Q: What chemical problem does this site pose for an antibody?

A: The target, a PDZ domain-containing protein from Panagrolaimidae, offers a strand edge beside a helix. A binder has to satisfy backbone hydrogen bonds and fit among side chains of both charges. All structures and binding effects here are computed, not measured.

Q: Here is the target: MPLVTLAVSLVGGPPWGFRVAQQHGEPPIVSQVLPEGRAYNEGIRAGDFIEAVNGEDCAFASEVHDKMRNAKGVLRLRLKR

And here is the starting Fv: VH: QVQLVQSGAEVKKPGSSVKVSCKASGGTFGDSRISWVRQAPGQGLEWMGWIDEYYFVENYAQKFQGRVIITADESSNTAYMELNSLKSEDTAVYYCAKEEEEEGKKKKGGYTRYISIWGQGTMVTVSS VL: DIVLTQTPLSLPVSLGDQASISCRSSQSLLKKKGDTALHWYLQKPGQSPKLLIYKVSTRFSGVPDRFSGSGSGTDFTLKISRVEAEDLGVYFCSQQTKPSPATFGAGTKLELK

Computed backbone of the complex, before any changes:
């Protein structure tokens, strides 16, 4: 099945309502989504791959982590499902 | 000053699992990453992975992928490391470590991480 | 992964000696922004490691000024101007250069002759 690209924006700062992990050799992934939290309500789902954060491409969970940490109350994600 | 207090020593059989705890005392983890590092007897230090339970991100060294699970409970200020399918070469002291991050004074906009505080270590012995 | 090579692996000294420990990186640790993430830890016998110097040359709180760090790129040095008994143990360099995984040198044991 073809991958679907999603653009999602979260506002308000941490906790954003989702967890990030990464298997070696794969992109960073949304591993968990808090039920009825901000991430869930904006359409983020477990299994979504994270391609970019706040307009910058990410290949590693450590990069996603840094950008989440540096976000100023808005977290813009490009996801692949 | 925050201290990291780890659970006690364990003796395990090959093929079993161990779960080591690491509790922050005199403060909280805050938005710090907690890393797990091990040291086999007479050997150097080996990074295993880290968790940040403020931003909900975790990462594992390739060597331990699939065998290690790092978790945390923010309400109790406790992090955990579980290592599965134990082998004799897993005999080591396991440390948790709290990381700090600082912005560069002369090169602003860039951040540097370092370990500021180590737990006391937990000896895990795997023997038949 | 970035390999850190420490020399010597064992450094016998007399109290009061100057000591020098080298850490060489398989790749440059220079960054466009932020400080170089090259750090030094001391593990005294029977204890966990403790931070001595971070970002190449910055002493951690409570670390005596007889400890100094220097270097850039691939070559780094820890110096102790006058070794005291409390300085004995194993010294590790470490790097945390993004996005590479953190790694440690094999250690240098500072011990009495």
């Amino acid at each position: 099945m073809p991958l679907v690209t999603l653009a999602v924006s979260l506002v308000g700062g941490p906790p954003w309502g989702f967890r990030v992990a990464q298997q070696h050799g794969e992109p960073p992934i949304v591993s968990q989504v808090l039920p009825e939290g901000r991430a869930y309500n904006e359409g983020i789902r477990a299994g979504d791959f994270i391609e970019a954060v706040n307009g910058e491409d990410c290949a590693f969970a450590s990069e996603v982590h840094d950008k989440m940490r540096n976000a100023k109350g808005v977290l813009r994600l490009r996801l692949k499902r | 000053q925050v201290q990291l207090v780890q659970s006690g020593a364990e003796v395990k059989k090959p093929g079993s699992s161990v779960k080591v705890s690491c509790k922050a005392s005199g403060g909280t983890f805050g938005d710090s990453r907690i890393s797990w590092v091990r040291q086999a007897p007479g050997q150097g230090l080996e990074w295993m992975g880290w968790i940040d339970e403020y931003y909900f991100v975790e990462n594992y060294a390739q060597k331990f992928q699939g065998r290690v699970i790092i978790t945390a409970d923010e309400s109790s200020n406790t992090a955990y490391m579980e290592l599965n399918s134990l082998k004799s070469e897993d005999t080591a002291v396991y440390y948790c470590a709290k990381e700090e991050e600082e912005e560069g004074k002369k090169k602003k906009g860039g951040y540097t991480r370092y370990i500021s505080i180590w737990g006391q270590g937990t000896m895990v012995t795997v023997s038949s | 992964d970035i390999v850190l090579t420490q020399t010597p692996l064992s450094l016998p000294v007399s109290l009061g000696d100057q000591a020098s420990i080298s850490c060489r990186s398989s790749q440059s640790l220079l960054k466009k922004k932020g400080d170089t993430a090259l750090h030094w830890y001391l593990q005294k016998p029977g204890q966990s490691p403790k931070l001595l110097i971070y970002k190449v040359s910055t002493r951690f709180s409570g670390v005596p000024d007889r400890f100094s760090g220097s270097g850039s790129g691939t070559d780094f040095t820890l110096k102790i101007s006058r070794v005291e008994a409390e300085d004995l143990g194993v010294y590790f360099c470490s790097q945390q250069t993004k996005p590479s995984p953190a790694t440690f040198g094999a250690g240098t044991k500072l011990e009495l002759k």

How do we refer to their residues?

A: Numbering runs sequentially along each chain. Antibody residues carry HC or LC, for heavy or light chain, and all others are the target's. Each variant is made from the incumbent, the best design so far, and compared with it.

Q: HC W50 rests against S62 and H65. True or false: with HC W50F, predicted binding falls below the incumbent's.

A: True, far below. No reliable pose emerges, so any reason is tentative, but the smaller ring may cover the helix too poorly.

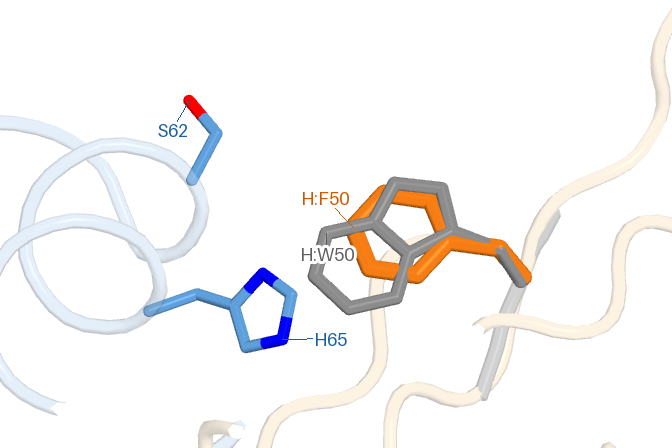
HC W50F laid onto the earlier pose near S62 and H65, with the old side chain gray, the new one orange and target residues blue. Here and below, any dashes link polar atoms that lie close in one sampled model; the description keeps to bonds found in a majority of the models.

Q: HC Y54 touches P14. Is HC Y54S favourable or unfavourable for binding?

A: Unfavourable, as predicted. Its placement is uncertain, though serine plausibly loses the packing that an aromatic ring offers proline.

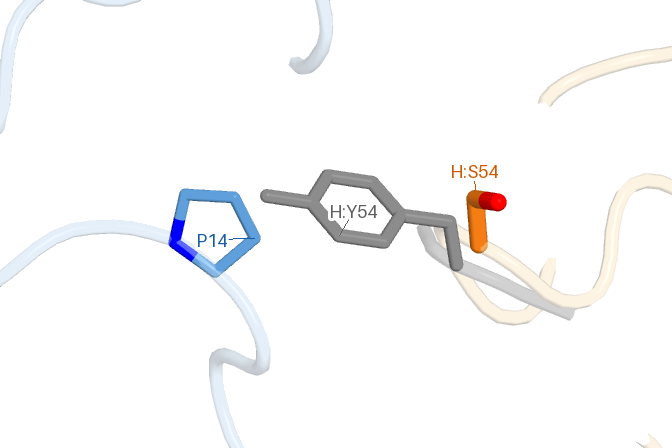
HC Y54S beside P14.

Q: HC D52 lies against H65 and hydrogen-bonds to it. Is HC D52N a weaker or stronger partner?

A: Much stronger in the prediction, and it becomes the incumbent. Both contacts persist, while HC E58 and HC Y60 gain backbone hydrogen bonds with Q22, and HC N59 meets A61. A neutral amide probably costs less to bury here than a carboxylate.

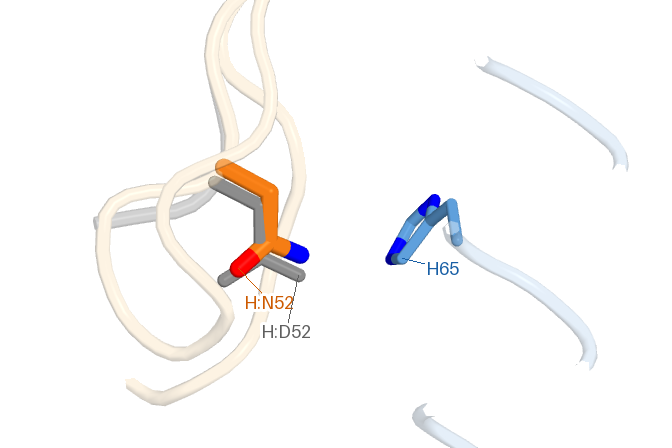
HC D52N beside H65.

Q: HC E53 forms a salt bridge with R19. True or false: HC E53G is expected to bind less well than the incumbent.

A: True, by a wide margin. Glycine makes no lasting contact, and HC F56 and HC Y111 lose some packing. The missing charge pair and a looser loop could both contribute.

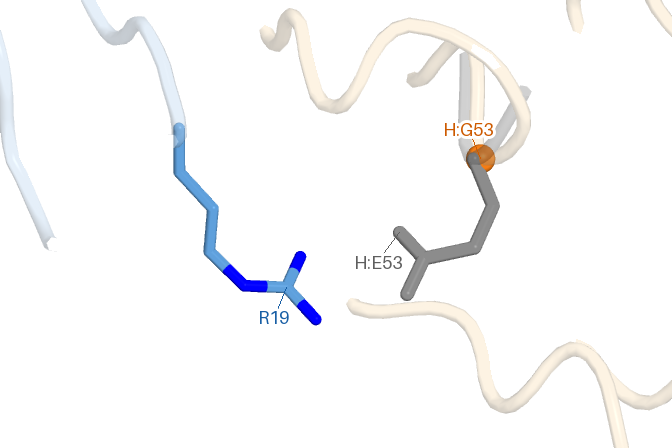
HC E53G beside R19.

Q: HC Y55 nestles among P14, H65, M68 and R69. Does HC Y55M help or hurt?

A: It hurts predicted binding greatly. Methionine reaches the same residues, so those contacts alone don't explain it. A flexible chain may fill this space less well than tyrosine's broad ring.

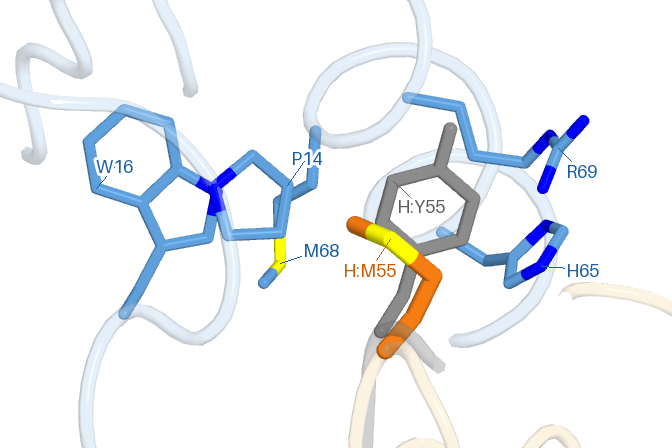
HC Y55M among P14, W16, H65, M68 and R69.

Q: HC N52 touches and hydrogen-bonds to H65. Does HC N52T make a weaker or stronger partner?

A: Far weaker, as modelled, with no dependable pose. Threonine is neutral too, but its branch near the backbone and shorter polar reach may fit badly.

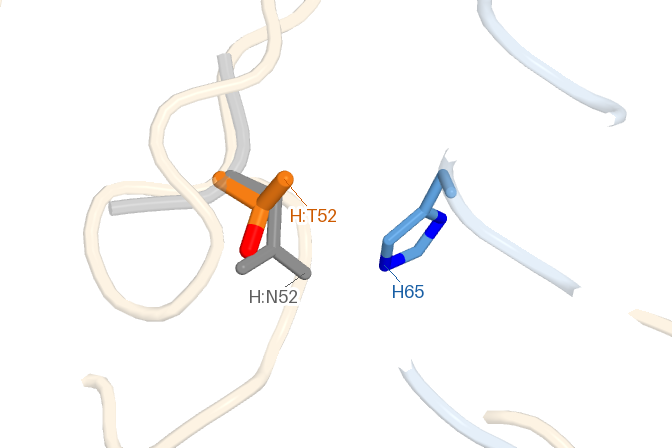
HC N52T beside H65.

Q: HC E53Q changes the residue paired with R19. True or false: it binds less well than the incumbent.

A: True, the predicted loss is large. Glutamine holds no steady contact despite its similar size. Taken with glycine, this suggests that the negative charge is what matters.

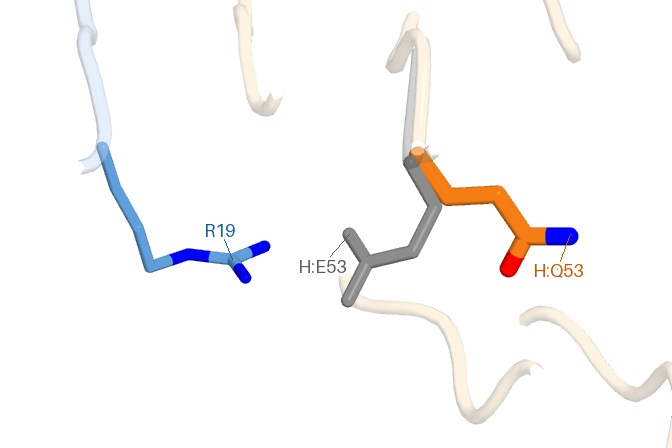
HC E53Q beside R19.

Q: HC T112 has no stable contact with the target. Is HC T112I favourable or unfavourable?

A: Favourable in the prediction, making HC D52N + HC T112I the incumbent. Isoleucine also stays off the target. Elsewhere, HC Q62 gains a hydrogen bond to H24, and LC K33 no longer sits near the like-charged K67. The effect is presumably indirect, and the contacts don't settle its cause.

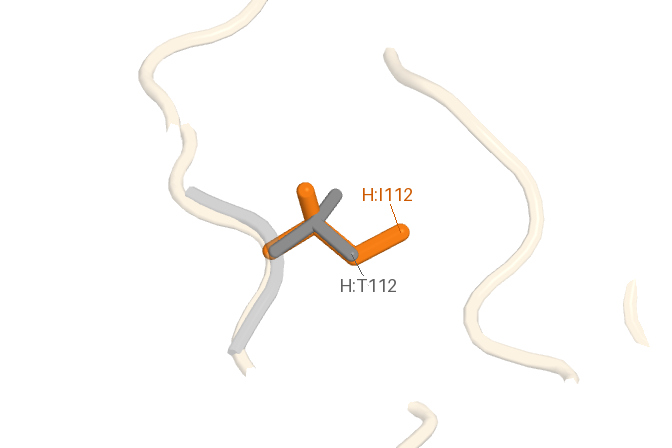
HC T112I, with no target residue close enough to draw.

Q: HC E58 forms a salt bridge with R19, touches A21 and makes backbone hydrogen bonds with V20 and Q22. Is HC E58Q a weaker or stronger partner?

A: Much weaker, by prediction. The V20 and A21 contacts survive, but the salt bridge and Q22 bond go. The charge may help hold the paired strands together.

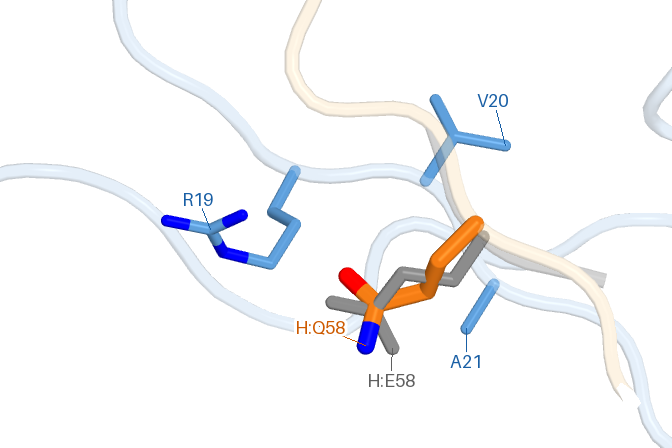
HC E58Q with R19, V20 and A21.

Q: HC Y111 lies across D66, R69 and N70, hydrogen-bonding to N70. True or false: HC Y111H falls short of the incumbent.

A: True, computed binding drops sharply. Histidine touches and hydrogen-bonds to R69 but loses D66 and N70. Its ring seems too small to span this stretch of helix.

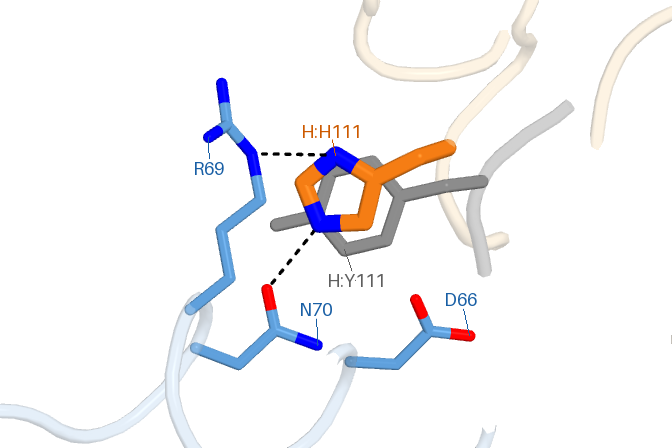
HC Y111H with D66, R69 and N70.

Q: HC E58F replaces the glutamate that pairs with R19 and runs along V20 to Q22. Favourable or unfavourable?

A: Strongly unfavourable, as modelled. Like glutamine, phenylalanine keeps V20 and A21 but loses R19 and Q22. Added bulk apparently cannot replace the charge, even though HC F56 now reaches F18.

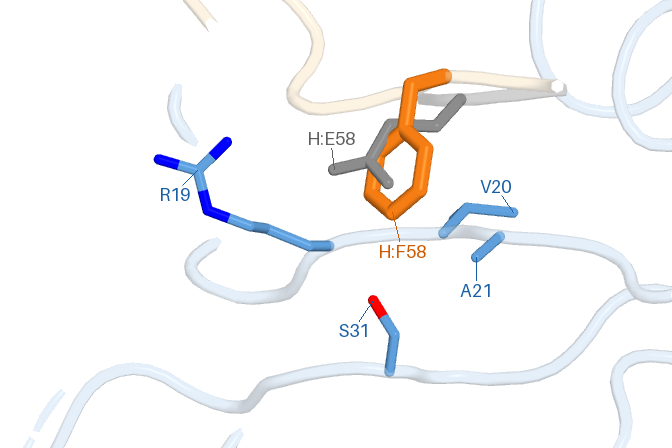
HC E58F with R19, V20, A21 and S31.

Q: HC Y55N swaps the tyrosine among P14, H65, M68 and R69 for an amide. A weaker or stronger partner?

A: Predicted to be far weaker. There is no trustworthy pose, but a small polar residue would probably leave this space underfilled.

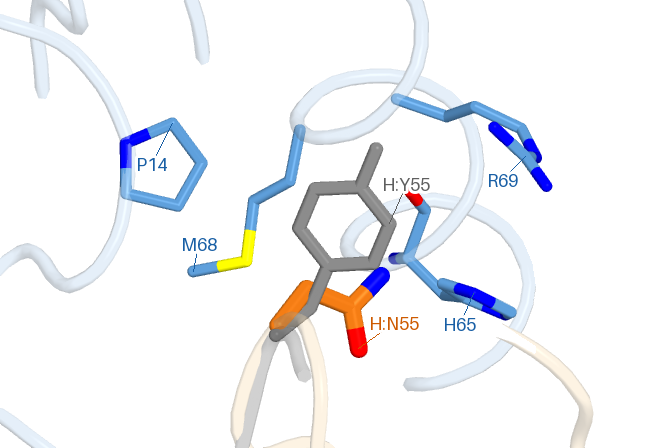
HC Y55N laid onto the earlier pose, with P14, H65, M68 and R69.

Q: HC Y55H puts another aromatic ring in place of that same tyrosine. True or false: it binds less well than the incumbent.

A: True, with a large predicted loss and no settled pose. Aromaticity alone seems insufficient. Tyrosine's size, shape or hydroxyl may be needed.

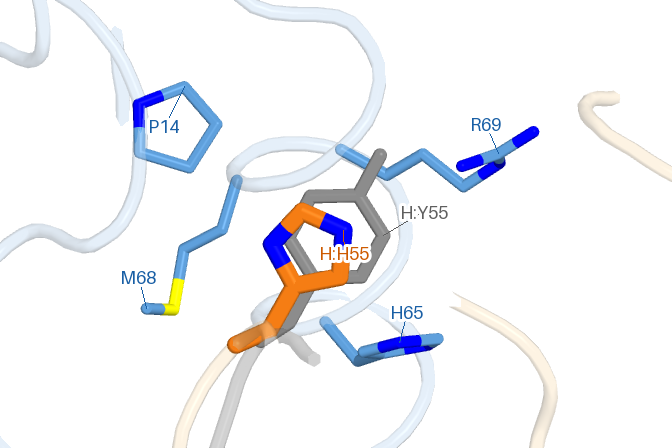
HC Y55H with P14, H65, M68 and R69.

Q: LC P99 leans on F60. Is LC P99K favourable or unfavourable?

A: Favourable for computed binding, so the mutation joins the incumbent. Lysine still leans on F60. HC R33 gains a hydrogen bond to S62, and H24 gains contact with HC W47 while trading its bond to HC Q62 for one to HC N59. With no new salt bridge, the benefit may come from the interface resettling once proline is gone.

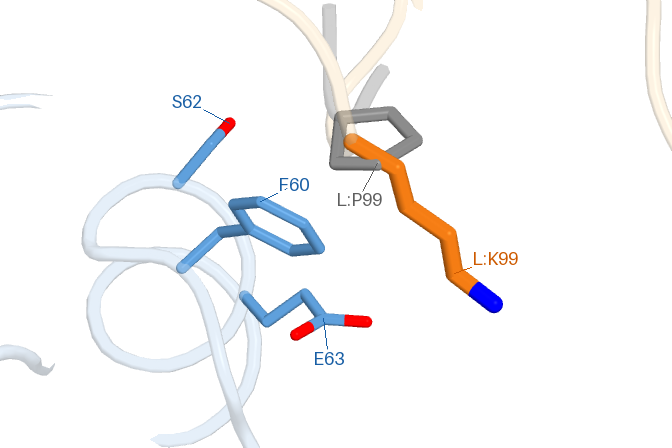
LC P99K with F60, S62 and E63.

Q: HC N52Q lengthens the amide that touches and hydrogen-bonds to H65. Is this variant a weaker or stronger partner?

A: Apparently neither in the prediction, so the incumbent stays. Glutamine touches H65 without the hydrogen bond, while HC W50 loses H65 and HC R33 gains packing against S62. A neutral amide that fits may matter more than that bond.

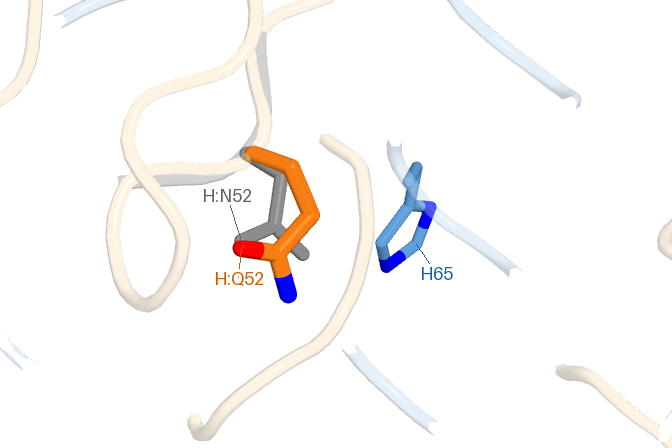
HC N52Q beside H65.

Q: HC N59 touches A61 and hydrogen-bonds to H24 and the Q22 backbone. True or false: HC N59E weakens binding.

A: False; it is expected to bind about as well, and is not kept. Glutamate retains the H24 bond and A61 contact, and new packing against H24 perhaps offsets the lost Q22 bond.

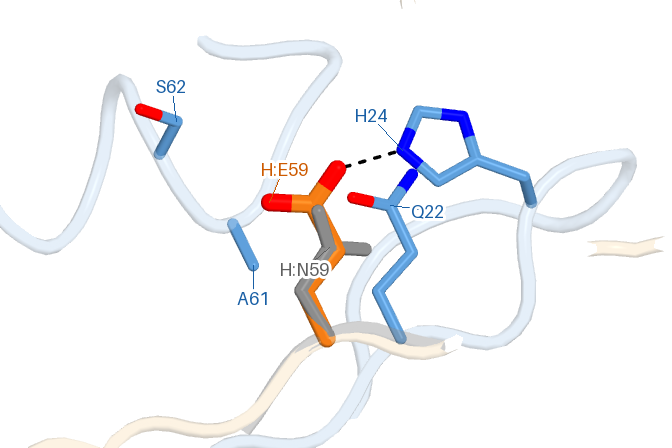
HC N59E with Q22, H24, A61 and S62.

Q: HC Y111 covers D66, R69 and N70 and bonds to N70. Is HC Y111W favourable or unfavourable?

A: Neither; the prediction looks neutral, and tyrosine stays. Tryptophan rests against D66 and R69 and still hydrogen-bonds to N70. Both large rings appear to provide the reach that histidine lacks.

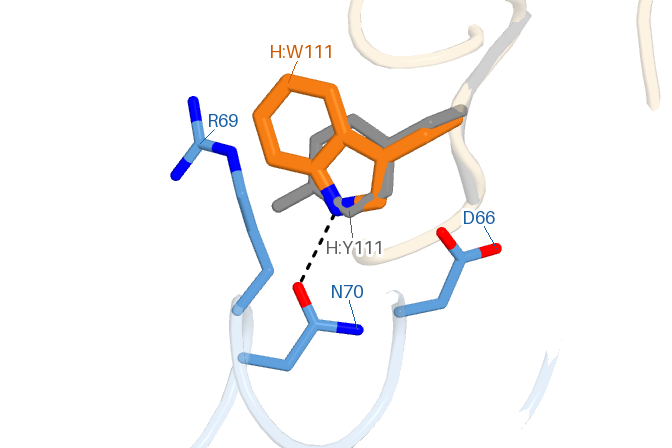
HC Y111W with D66, R69 and N70.

Q: Which design comes out best overall?

A: HC D52N + HC T112I + LC P99K, which has a confidently modelled interface and is predicted to bind far better than the start.

Its sequence is: VH: QVQLVQSGAEVKKPGSSVKVSCKASGGTFGDSRISWVRQAPGQGLEWMGWINEYYFVENYAQKFQGRVIITADESSNTAYMELNSLKSEDTAVYYCAKEEEEEGKKKKGGYIRYISIWGQGTMVTVSS VL: DIVLTQTPLSLPVSLGDQASISCRSSQSLLKKKGDTALHWYLQKPGQSPKLLIYKVSTRFSGVPDRFSGSGSGTDFTLKISRVEAEDLGVYFCSQQTKKSPATFGAGTKLELK

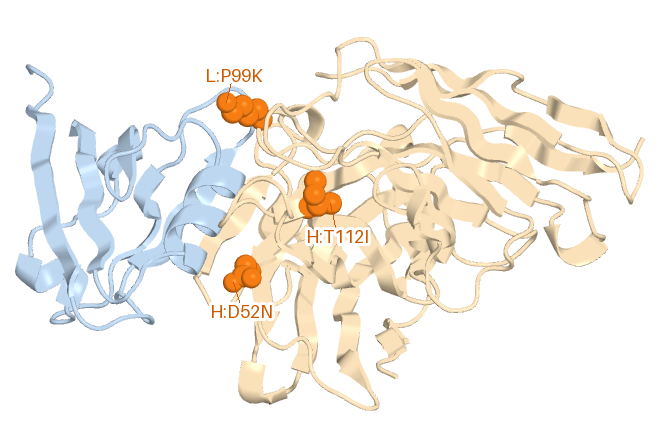
The final complex, with the target pale blue, the binder pale orange and the side chains that differ from the start as orange spheres.

Q: What does this target want from a binder?

A: The predictions favour backbone pairing from HC F56, HC E58 and HC Y60 along V20 to H24, with negative charges at both HC 53 and HC 58 facing R19. Against the helix, they favour large aromatics: tryptophan at HC 50, tyrosine at HC 55, and tyrosine or tryptophan at HC 111. HC 52, next to H65, does best with a neutral amide.

They also prefer tyrosine to serine at HC 54, along with isoleucine at HC 112 and lysine at LC 99, while HC 59 accepts asparagine or glutamate. Modelled salt bridges link HC E101 to R69, and HC R113 and LC K98 to D66, though no variant tests them.

On this computed evidence, avoid neutralizing either partner of R19, shrinking or removing the aromatic rings, or placing aspartate or threonine at HC 52.